Side-chain replacements in a minibinder against a Kangiella Fis family protein

Our target is a putative transcriptional regulator of the Fis family, from Kangiella.

The target sequence: MTKTDKKTEKLIVKTLTDACHVLTDSVEGFEWLTHFVDYDAFPQSLEIVCIFDTEDSLSKALQEHQDSFIGSVISDKLQSINVPLKNHAKQINFDSEEACEKEHKGNWARRFLSQ

The starting binder, 77 residues long: DREERREAFLEKLREQYELRVEIRAELAPEDPAAAAALEEFEEGFEEFLEEVEEDEELDEDEMRRMFFALMRYARRR

Predicted complex (target, then binder):
Amino acid sequence: MTKTDKKTEKLIVKTLTDACHVLTDSVEGFEWLTHFVDYDAFPQSLEIVCIFDTEDSLSKALQEHQDSFIGSVISDKLQSINVPLKNHAKQINFDSEEACEKEHKGNWARRFLSQ
Amino acid sequence: DREERREAFLEKLREQYELRVEIRAELAPEDPAAAAALEEFEEGFEEFLEEVEEDEELDEDEMRRMFFALMRYARRR
């Protein structure tokens, strides 16, 4: 990693830590998130996956348009560190622990390979 | 040599792991979730290494996705 890549990663980690606190406090069923990044194709390679506890809580959140709220929280915070997400719909994705348990026995590493 | 390139790439991911440990240690005095995550990072990295050892056909992009899948942000406990 270059010096710039390490600085960017540090800012992203601090920013997503803050975003996760906001989202777990304000969105019912929100459990955790992670990000994927390849600094050789940054920022378009940046992907955030938000994980809900159950299919029902995720479905309810989507019906209530909380995906737009989650997207704005994450995008606004990343914008503040000059990391714009040009395509929110492709760069922020949603899933659930329940789906991973049913389809991949709770193995998130394997589930993310299938995507 | 494919094995040599694979080990070189894993050393790059170890550098990212160590950076995330350093960042979380900086946050820990003011963020209990960051403090709780430090032990999870070691367990997550060991799990990642086991998965990679079991599947020698994983490419660099796949190894990167598996690595980040185990490096989670979660609520405070």

Every structure and binding outcome here is a prediction from a computed model, and nothing is measured.

1. We begin with R24L, in the binder's first helix, where the arginine only grazes V13 and T17 of the target. Carrying R24L, the binder is predicted to bind far better than the starting design, and we keep it. The leucine makes no lasting contact itself, though binder L19 now reaches target M1 and binder I23 shifts from target K14 to E9. Removing a charge beside a partly nonpolar surface may help, but the contacts do not explain so large a gain.

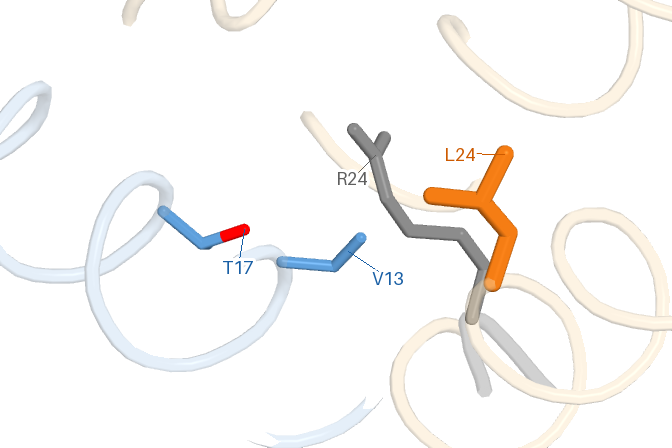
R24L near target V13 and T17, with the old side chain in gray, the new one in orange and target residues in blue. In every panel, a dashed line is a polar contact in that particular model; the text follows the consensus of the predictions, so the two can differ.

2. Next is Q16I, earlier in the same helix, where the glutamine rests against target M1. Here Q16I raises predicted binding over the best design so far, and it is carried forward. The isoleucine keeps M1 and adds target E9, while binder R64 gains a salt bridge to target D38. A nonpolar side chain plausibly suits the methionine and the carbon stem of the glutamate.

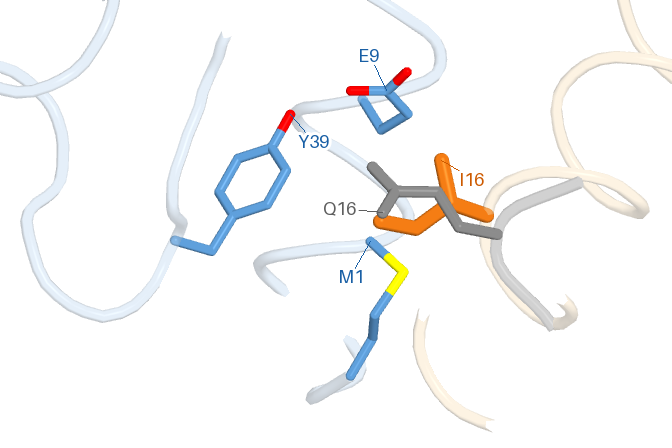
Q16I with target M1, E9 and Y39.

3. This mutant is I23V/F68G. Binder I23 lies against K10, V13 and K14 on a target helix. F68, in the binder's third helix, covers target H35, F36 and V37 and makes a backbone hydrogen bond to T34. Predicted binding with I23V/F68G improves, so both replacements join the best design so far. Valine keeps the isoleucine's partners, and glycine keeps only the backbone bond. Binder R20 now leans on target E9 and V13, and binder K12 pairs with target D40. Less bulk may let the binder settle closer, though we cannot credit either replacement alone.

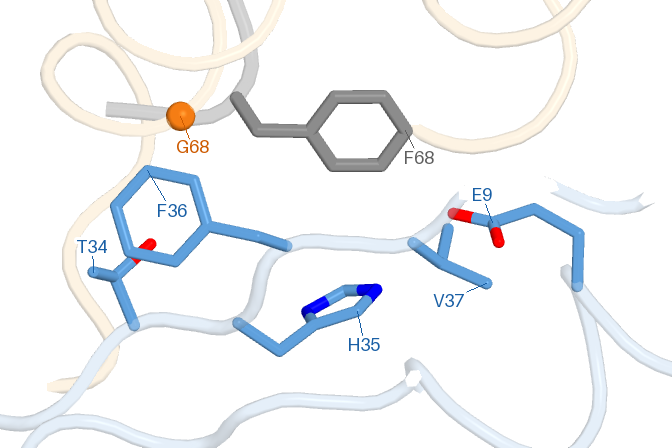
F68G with target E9, T34, H35, F36 and V37.

4. We move to the loop at the binder's end for R72Q, where the arginine lies against W32 on a target strand. R72Q probably makes no difference to modelled binding, and we stay with arginine. Glutamine still touches W32, and binder R75 moves from target T24 to W32. The positive charge seems dispensable when another fairly long, polar side chain takes its place.

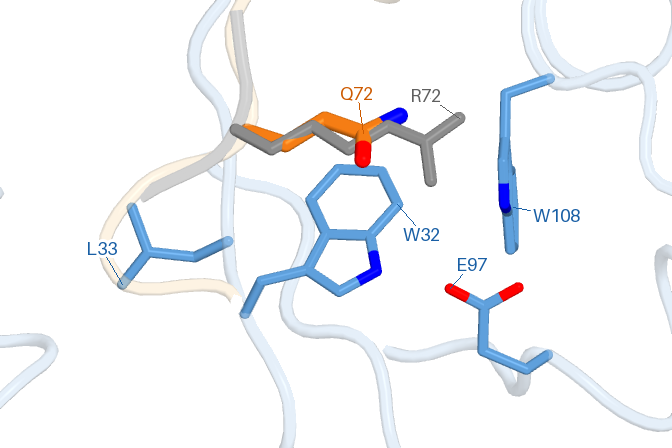
R72Q with target W32, L33, E97 and W108.

5. Next door is M71Y. The methionine touches target V13, and its backbone hydrogen-bonds to target T34. This mutant is predicted to bind less tightly than the best design so far, and we set it aside. Tyrosine preserves both interactions, but binder L27 leaves target T17, R20 no longer leans on target E9, and R65 loses its bond to the backbone of target F112. A ring tipped with a hydroxyl may fit awkwardly here and nudge the rest of the interface.

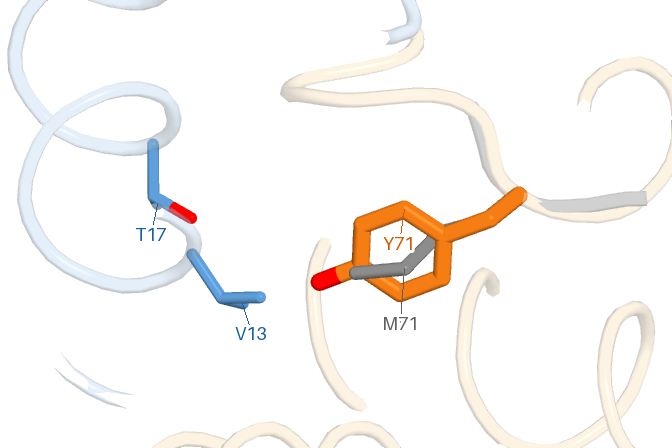
M71Y with target V13 and T17.

6. At the same position we try M71F, again replacing the methionine that meets target V13 and T34. Now, when it comes to M71F, predicted binding stays about where it was, and methionine remains. Phenylalanine keeps both contacts, although binder R20 and R65 loosen somewhat, much as with tyrosine. Since the ring is tolerated, the tyrosine's hydroxyl is the likelier source of its penalty.

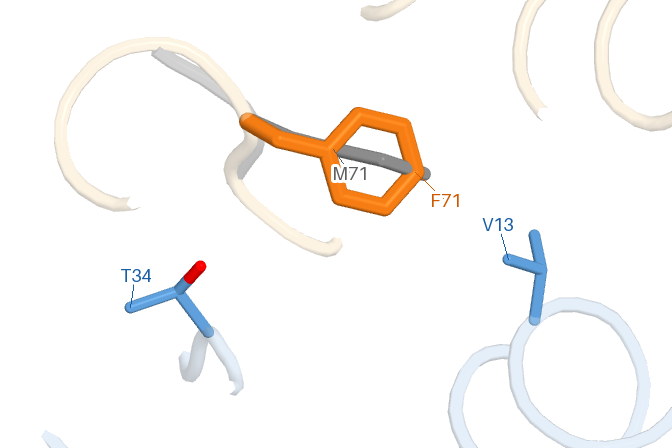
M71F with target V13 and T34.

7. M71L puts a branched side chain in place of that methionine beside target V13. Carrying M71L, the binder is essentially unchanged in predicted binding, so we do not adopt it. Leucine holds the backbone bond to target T34 but lets go of V13, which binder L24 picks up. The common thread appears to be the backbone bond plus a nonpolar side chain, with some freedom of shape.

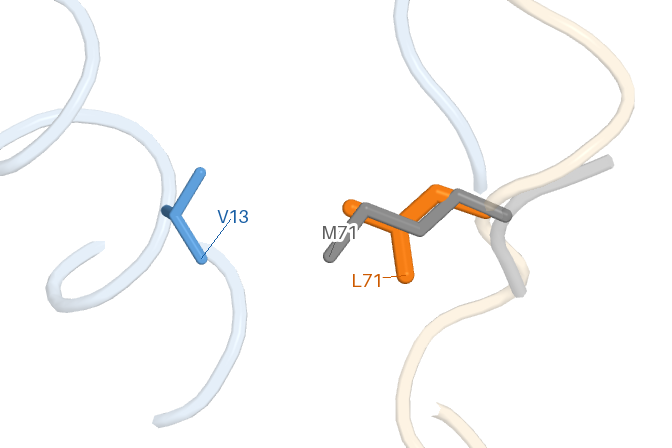
M71L with target V13.

8. Now consider V23K/A69R. Binder V23 sits against target K10, V13 and K14, while A69, in the third helix, nestles among target W108, A109 and F112. Here V23K/A69R sharply lowers predicted binding, and we drop it. Lysine keeps the valine's partners, but arginine retains only A109, and binder E26 loses its salt bridge to target K14. A positive charge between lysines could be repelled, and arginine may be too large for the aromatic niche. Either or both could be responsible.

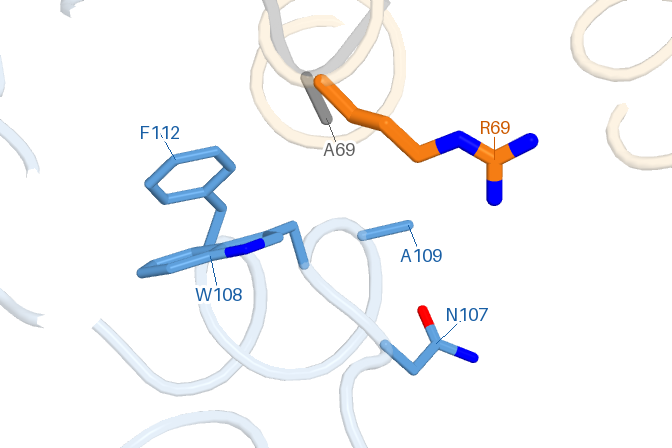
A69R with target N107, W108, A109 and F112.

9. E30T falls at the end of the binder's first helix, where the glutamate has no regular partner on the target. Predicted binding with E30T holds, and the best design so far stands. Threonine finds no partner either, so this position probably lies outside the interface.

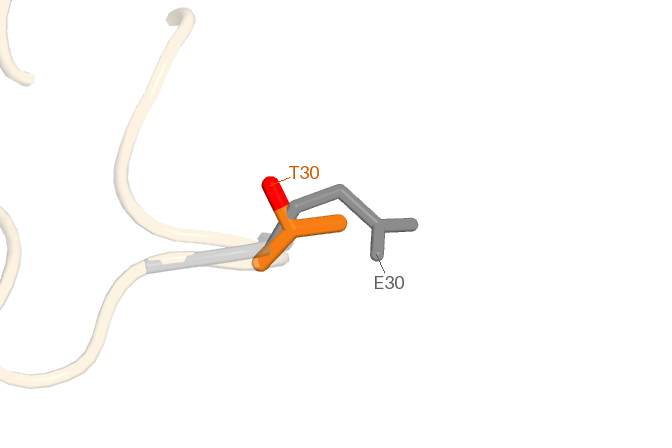
E30T, with no target residue close enough to be drawn.

10. With L19I we turn to the middle of that helix, where the leucine is surrounded by target M1, K6, E9 and K10. L19I probably leaves modelled binding as it is, and leucine stays. Isoleucine reaches the same residues, although binder R20 stops leaning on target E9. A similar nonpolar volume seems to serve equally well against the methionine and the carbon stems of these charged residues.

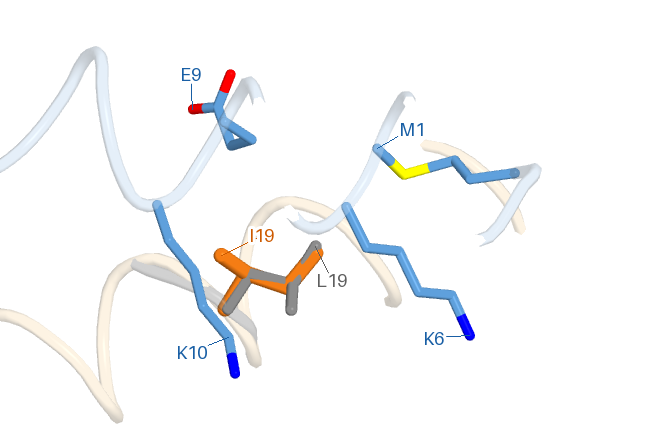
L19I with target M1, K6, E9 and K10.

11. L19F places an aromatic ring where that leucine meets target M1, K6, E9 and K10. This mutant is expected to bind far less tightly than the best design so far, and it is discarded. Phenylalanine loses M1, and in the third helix binder R65 stops resting on target F112 and A69 leaves target W108. The ring may be too bulky or rigid for this spot, shifting how the whole binder sits.

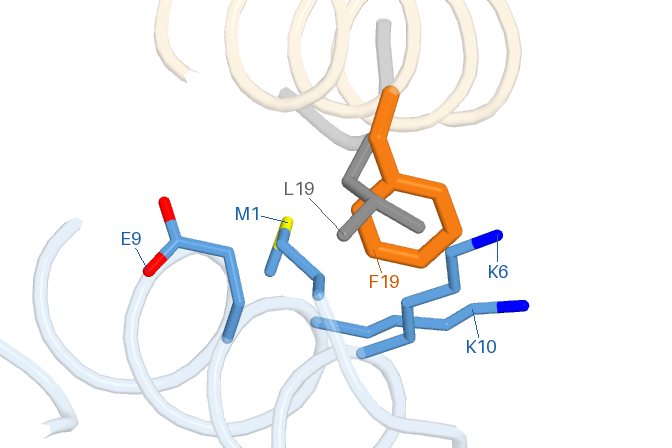
L19F with target M1, K6, E9 and K10.

12. E62D shortens an acidic side chain in the third helix that touches target L113. When it comes to E62D, predicted binding stays level, and we retain glutamate. Aspartate still reaches L113, and binder M66 adds a contact with target A109. The extra length is apparently unnecessary.

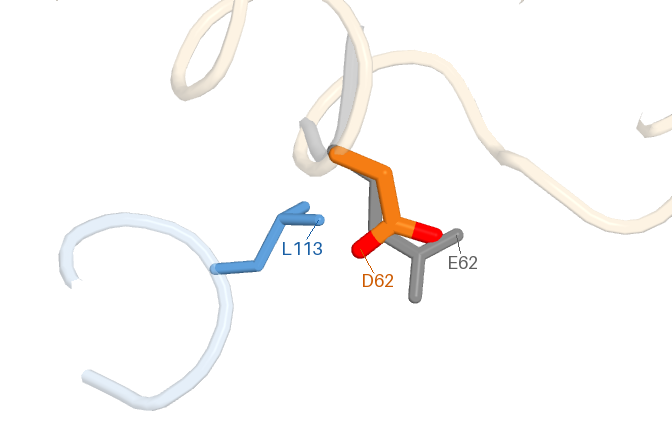
E62D with target L113.

13. A33S is in the binder's second helix, where the alanine just brushes target H21. Carrying A33S, the binder is predicted to bind about as well as the best design so far, which we leave alone. Serine is equally marginal against H21, so its hydroxyl seems to have little to gain or disturb.

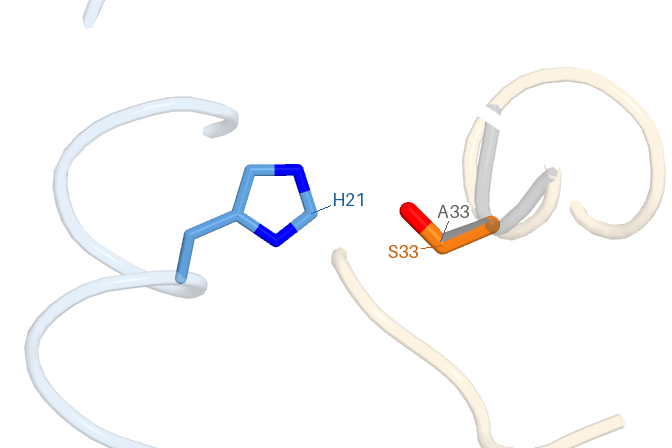
A33S with target H21.

14. We return to the arginine lying against target W32, this time with R72D. Here R72D lowers predicted binding by a wide margin, and it goes no further. Aspartate still touches W32, but binder R65 loses its hydrogen bonds to target F112 and Q115, and R75 leaves target T24. Since neutral glutamine is tolerated, the trouble is more likely the short, negative side chain than the missing positive charge, perhaps because the acidic target residue E97 is nearby.

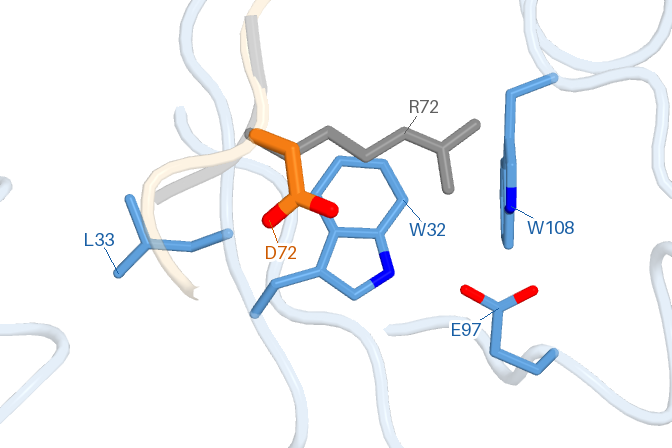
R72D with target W32, L33, E97 and W108.

15. E15Q/R20K makes two conservative replacements in the first helix. Binder E15 hydrogen-bonds to the backbone of target M1. Binder R20 lies along target E9 and V13, forming a salt bridge with E9 and a hydrogen bond with H35. Predicted binding with E15Q/R20K worsens greatly, and we take neither. Glutamine gives up M1 and only skims target K6, while lysine keeps the salt bridge and V13 but loses H35. Arginine's broad tip may link E9 and H35 in a way lysine cannot, but the lost bond to M1 could matter as much.

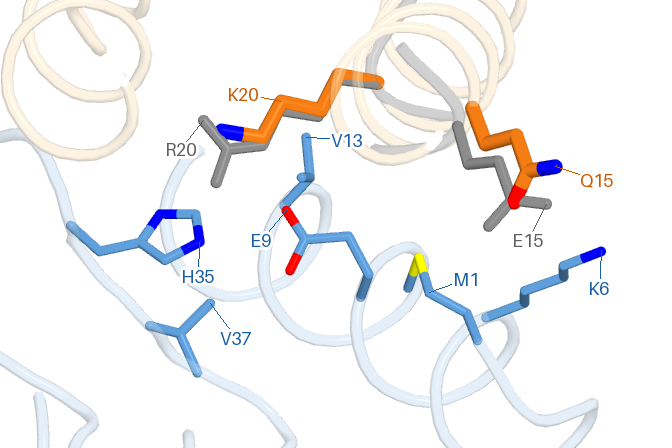
E15Q/R20K with target M1, K6, E9, V13, H35 and V37.

16. R64Y, in the third helix, replaces an arginine that rests on target D38 and forms a salt bridge with it. R64Y probably has no real effect on modelled binding, so arginine stays. Tyrosine instead contacts target F36 and hydrogen-bonds to the backbone of V37. In the first helix, binder L24 and L27 gain contacts while K12, E15 and I16 lose some. The exchange appears to come out even.

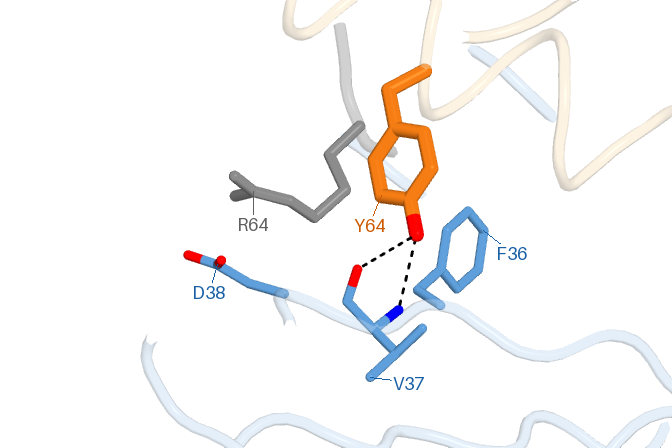
R64Y with target F36, V37 and D38.

17. L19D brings a charge to the leucine position among target M1, K6, E9 and K10. This mutant is predicted to bind much more weakly than the best design so far, and we leave it behind. Aspartate keeps only K6 and K10, without a salt bridge to either, and binder R65 loses its hydrogen bonds to target F112 and Q115. Despite the nearby lysines, this site seems to call for a medium-sized nonpolar side chain, and target E9 may also repel the acid.

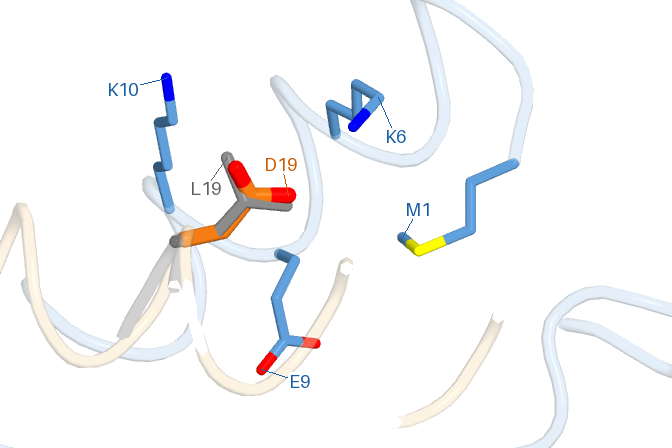
L19D with target M1, K6, E9 and K10.

18. In E15A/L24I, the glutamate being replaced bonds to the backbone of target M1, and the leucine has no persistent contact. Now, with E15A/L24I, predicted binding gets far worse, and neither replacement is kept. Alanine makes no lasting contact, while isoleucine gains target V13 and T17. The salt bridges from binder K12 to target D40 and from binder E26 to target K14 disappear. Both mutants lacking E15 fare badly, which hints that it matters, but each carries another replacement, and isoleucine's branching near the backbone could also unsettle the helix.

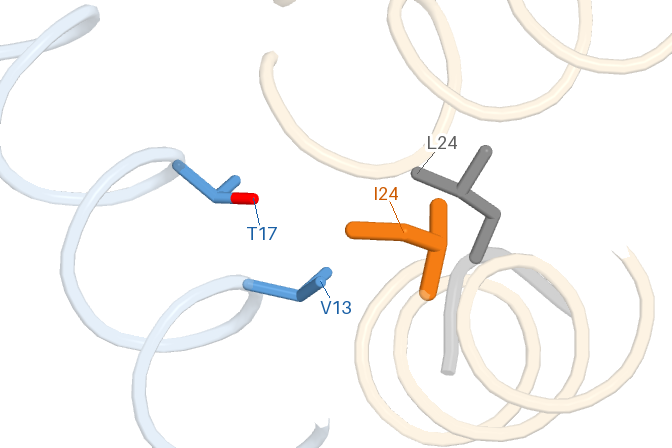
L24I with target V13 and T17.

19. R72L offers a nonpolar side chain in place of the arginine against target W32. Carrying R72L, the binder is impaired in predicted binding, so arginine remains. Leucine leaves W32 and comes only faintly into contact with target V13 and H35. The backbone hydrogen bonds from binder M71 to target T34 and from binder Y73 to target L33 are both lost. Leucine may turn toward a different surface and pull the loop out of line with the target strand.

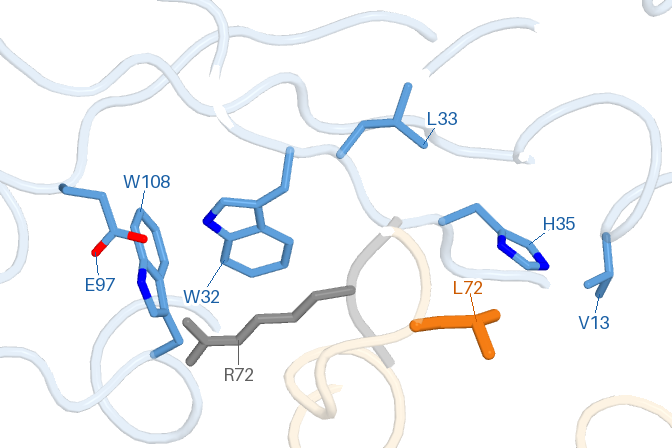
R72L with target V13, W32, L33, H35, E97 and W108.

The best design overall is Q16I/I23V/R24L/F68G, reached with the third mutant. It has a confidently modelled interface and is predicted to bind far better than the starting design.

Its sequence: DREERREAFLEKLREIYELRVEVLAELAPEDPAAAAALEEFEEGFEEFLEEVEEDEELDEDEMRRMFGALMRYARRR

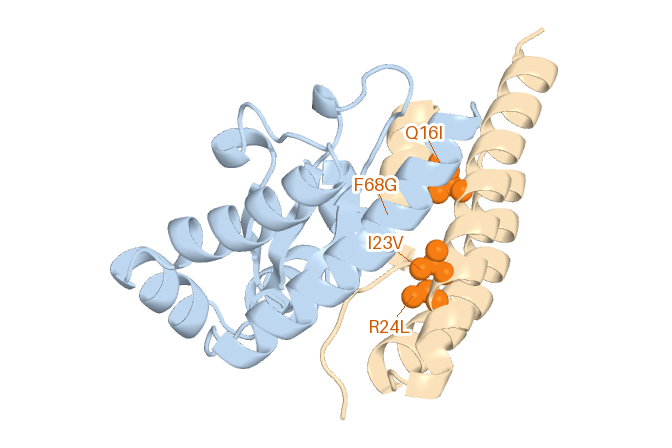
The final complex, with the target in pale blue, the binder in pale orange and the side chains that differ from the start as orange spheres.

So what does this target want? Along the binder's first helix, facing target M1 and the helix from K6 to T17, the predictions favor modest nonpolar side chains: isoleucine at 16, leucine or isoleucine at 19, and valine at 23. They also prefer leucine to arginine at 24. Phenylalanine and aspartate are to be avoided at 19. Binder E15 and R20 are best kept for their bonds to target M1, E9 and H35, though neither is tested alone.

Against the target strand from W32 to F36, the predictions favor preserving the backbone hydrogen bonds of binder G68, M71 and Y73. Y73, never varied here, also spans the target's helix and strand. Position 71 takes methionine, leucine or phenylalanine better than tyrosine. Position 72 takes arginine or glutamine, with leucine and especially aspartate disfavored.

Near target W108 and F112, the favored design has a small A69 and an untested but well-connected R65, which also pairs with target E47. Combining positive charges at 23 and 69 is one to avoid. Positions 30, 33, 62 and 64 each accept the alternative tried, with little change in predicted binding.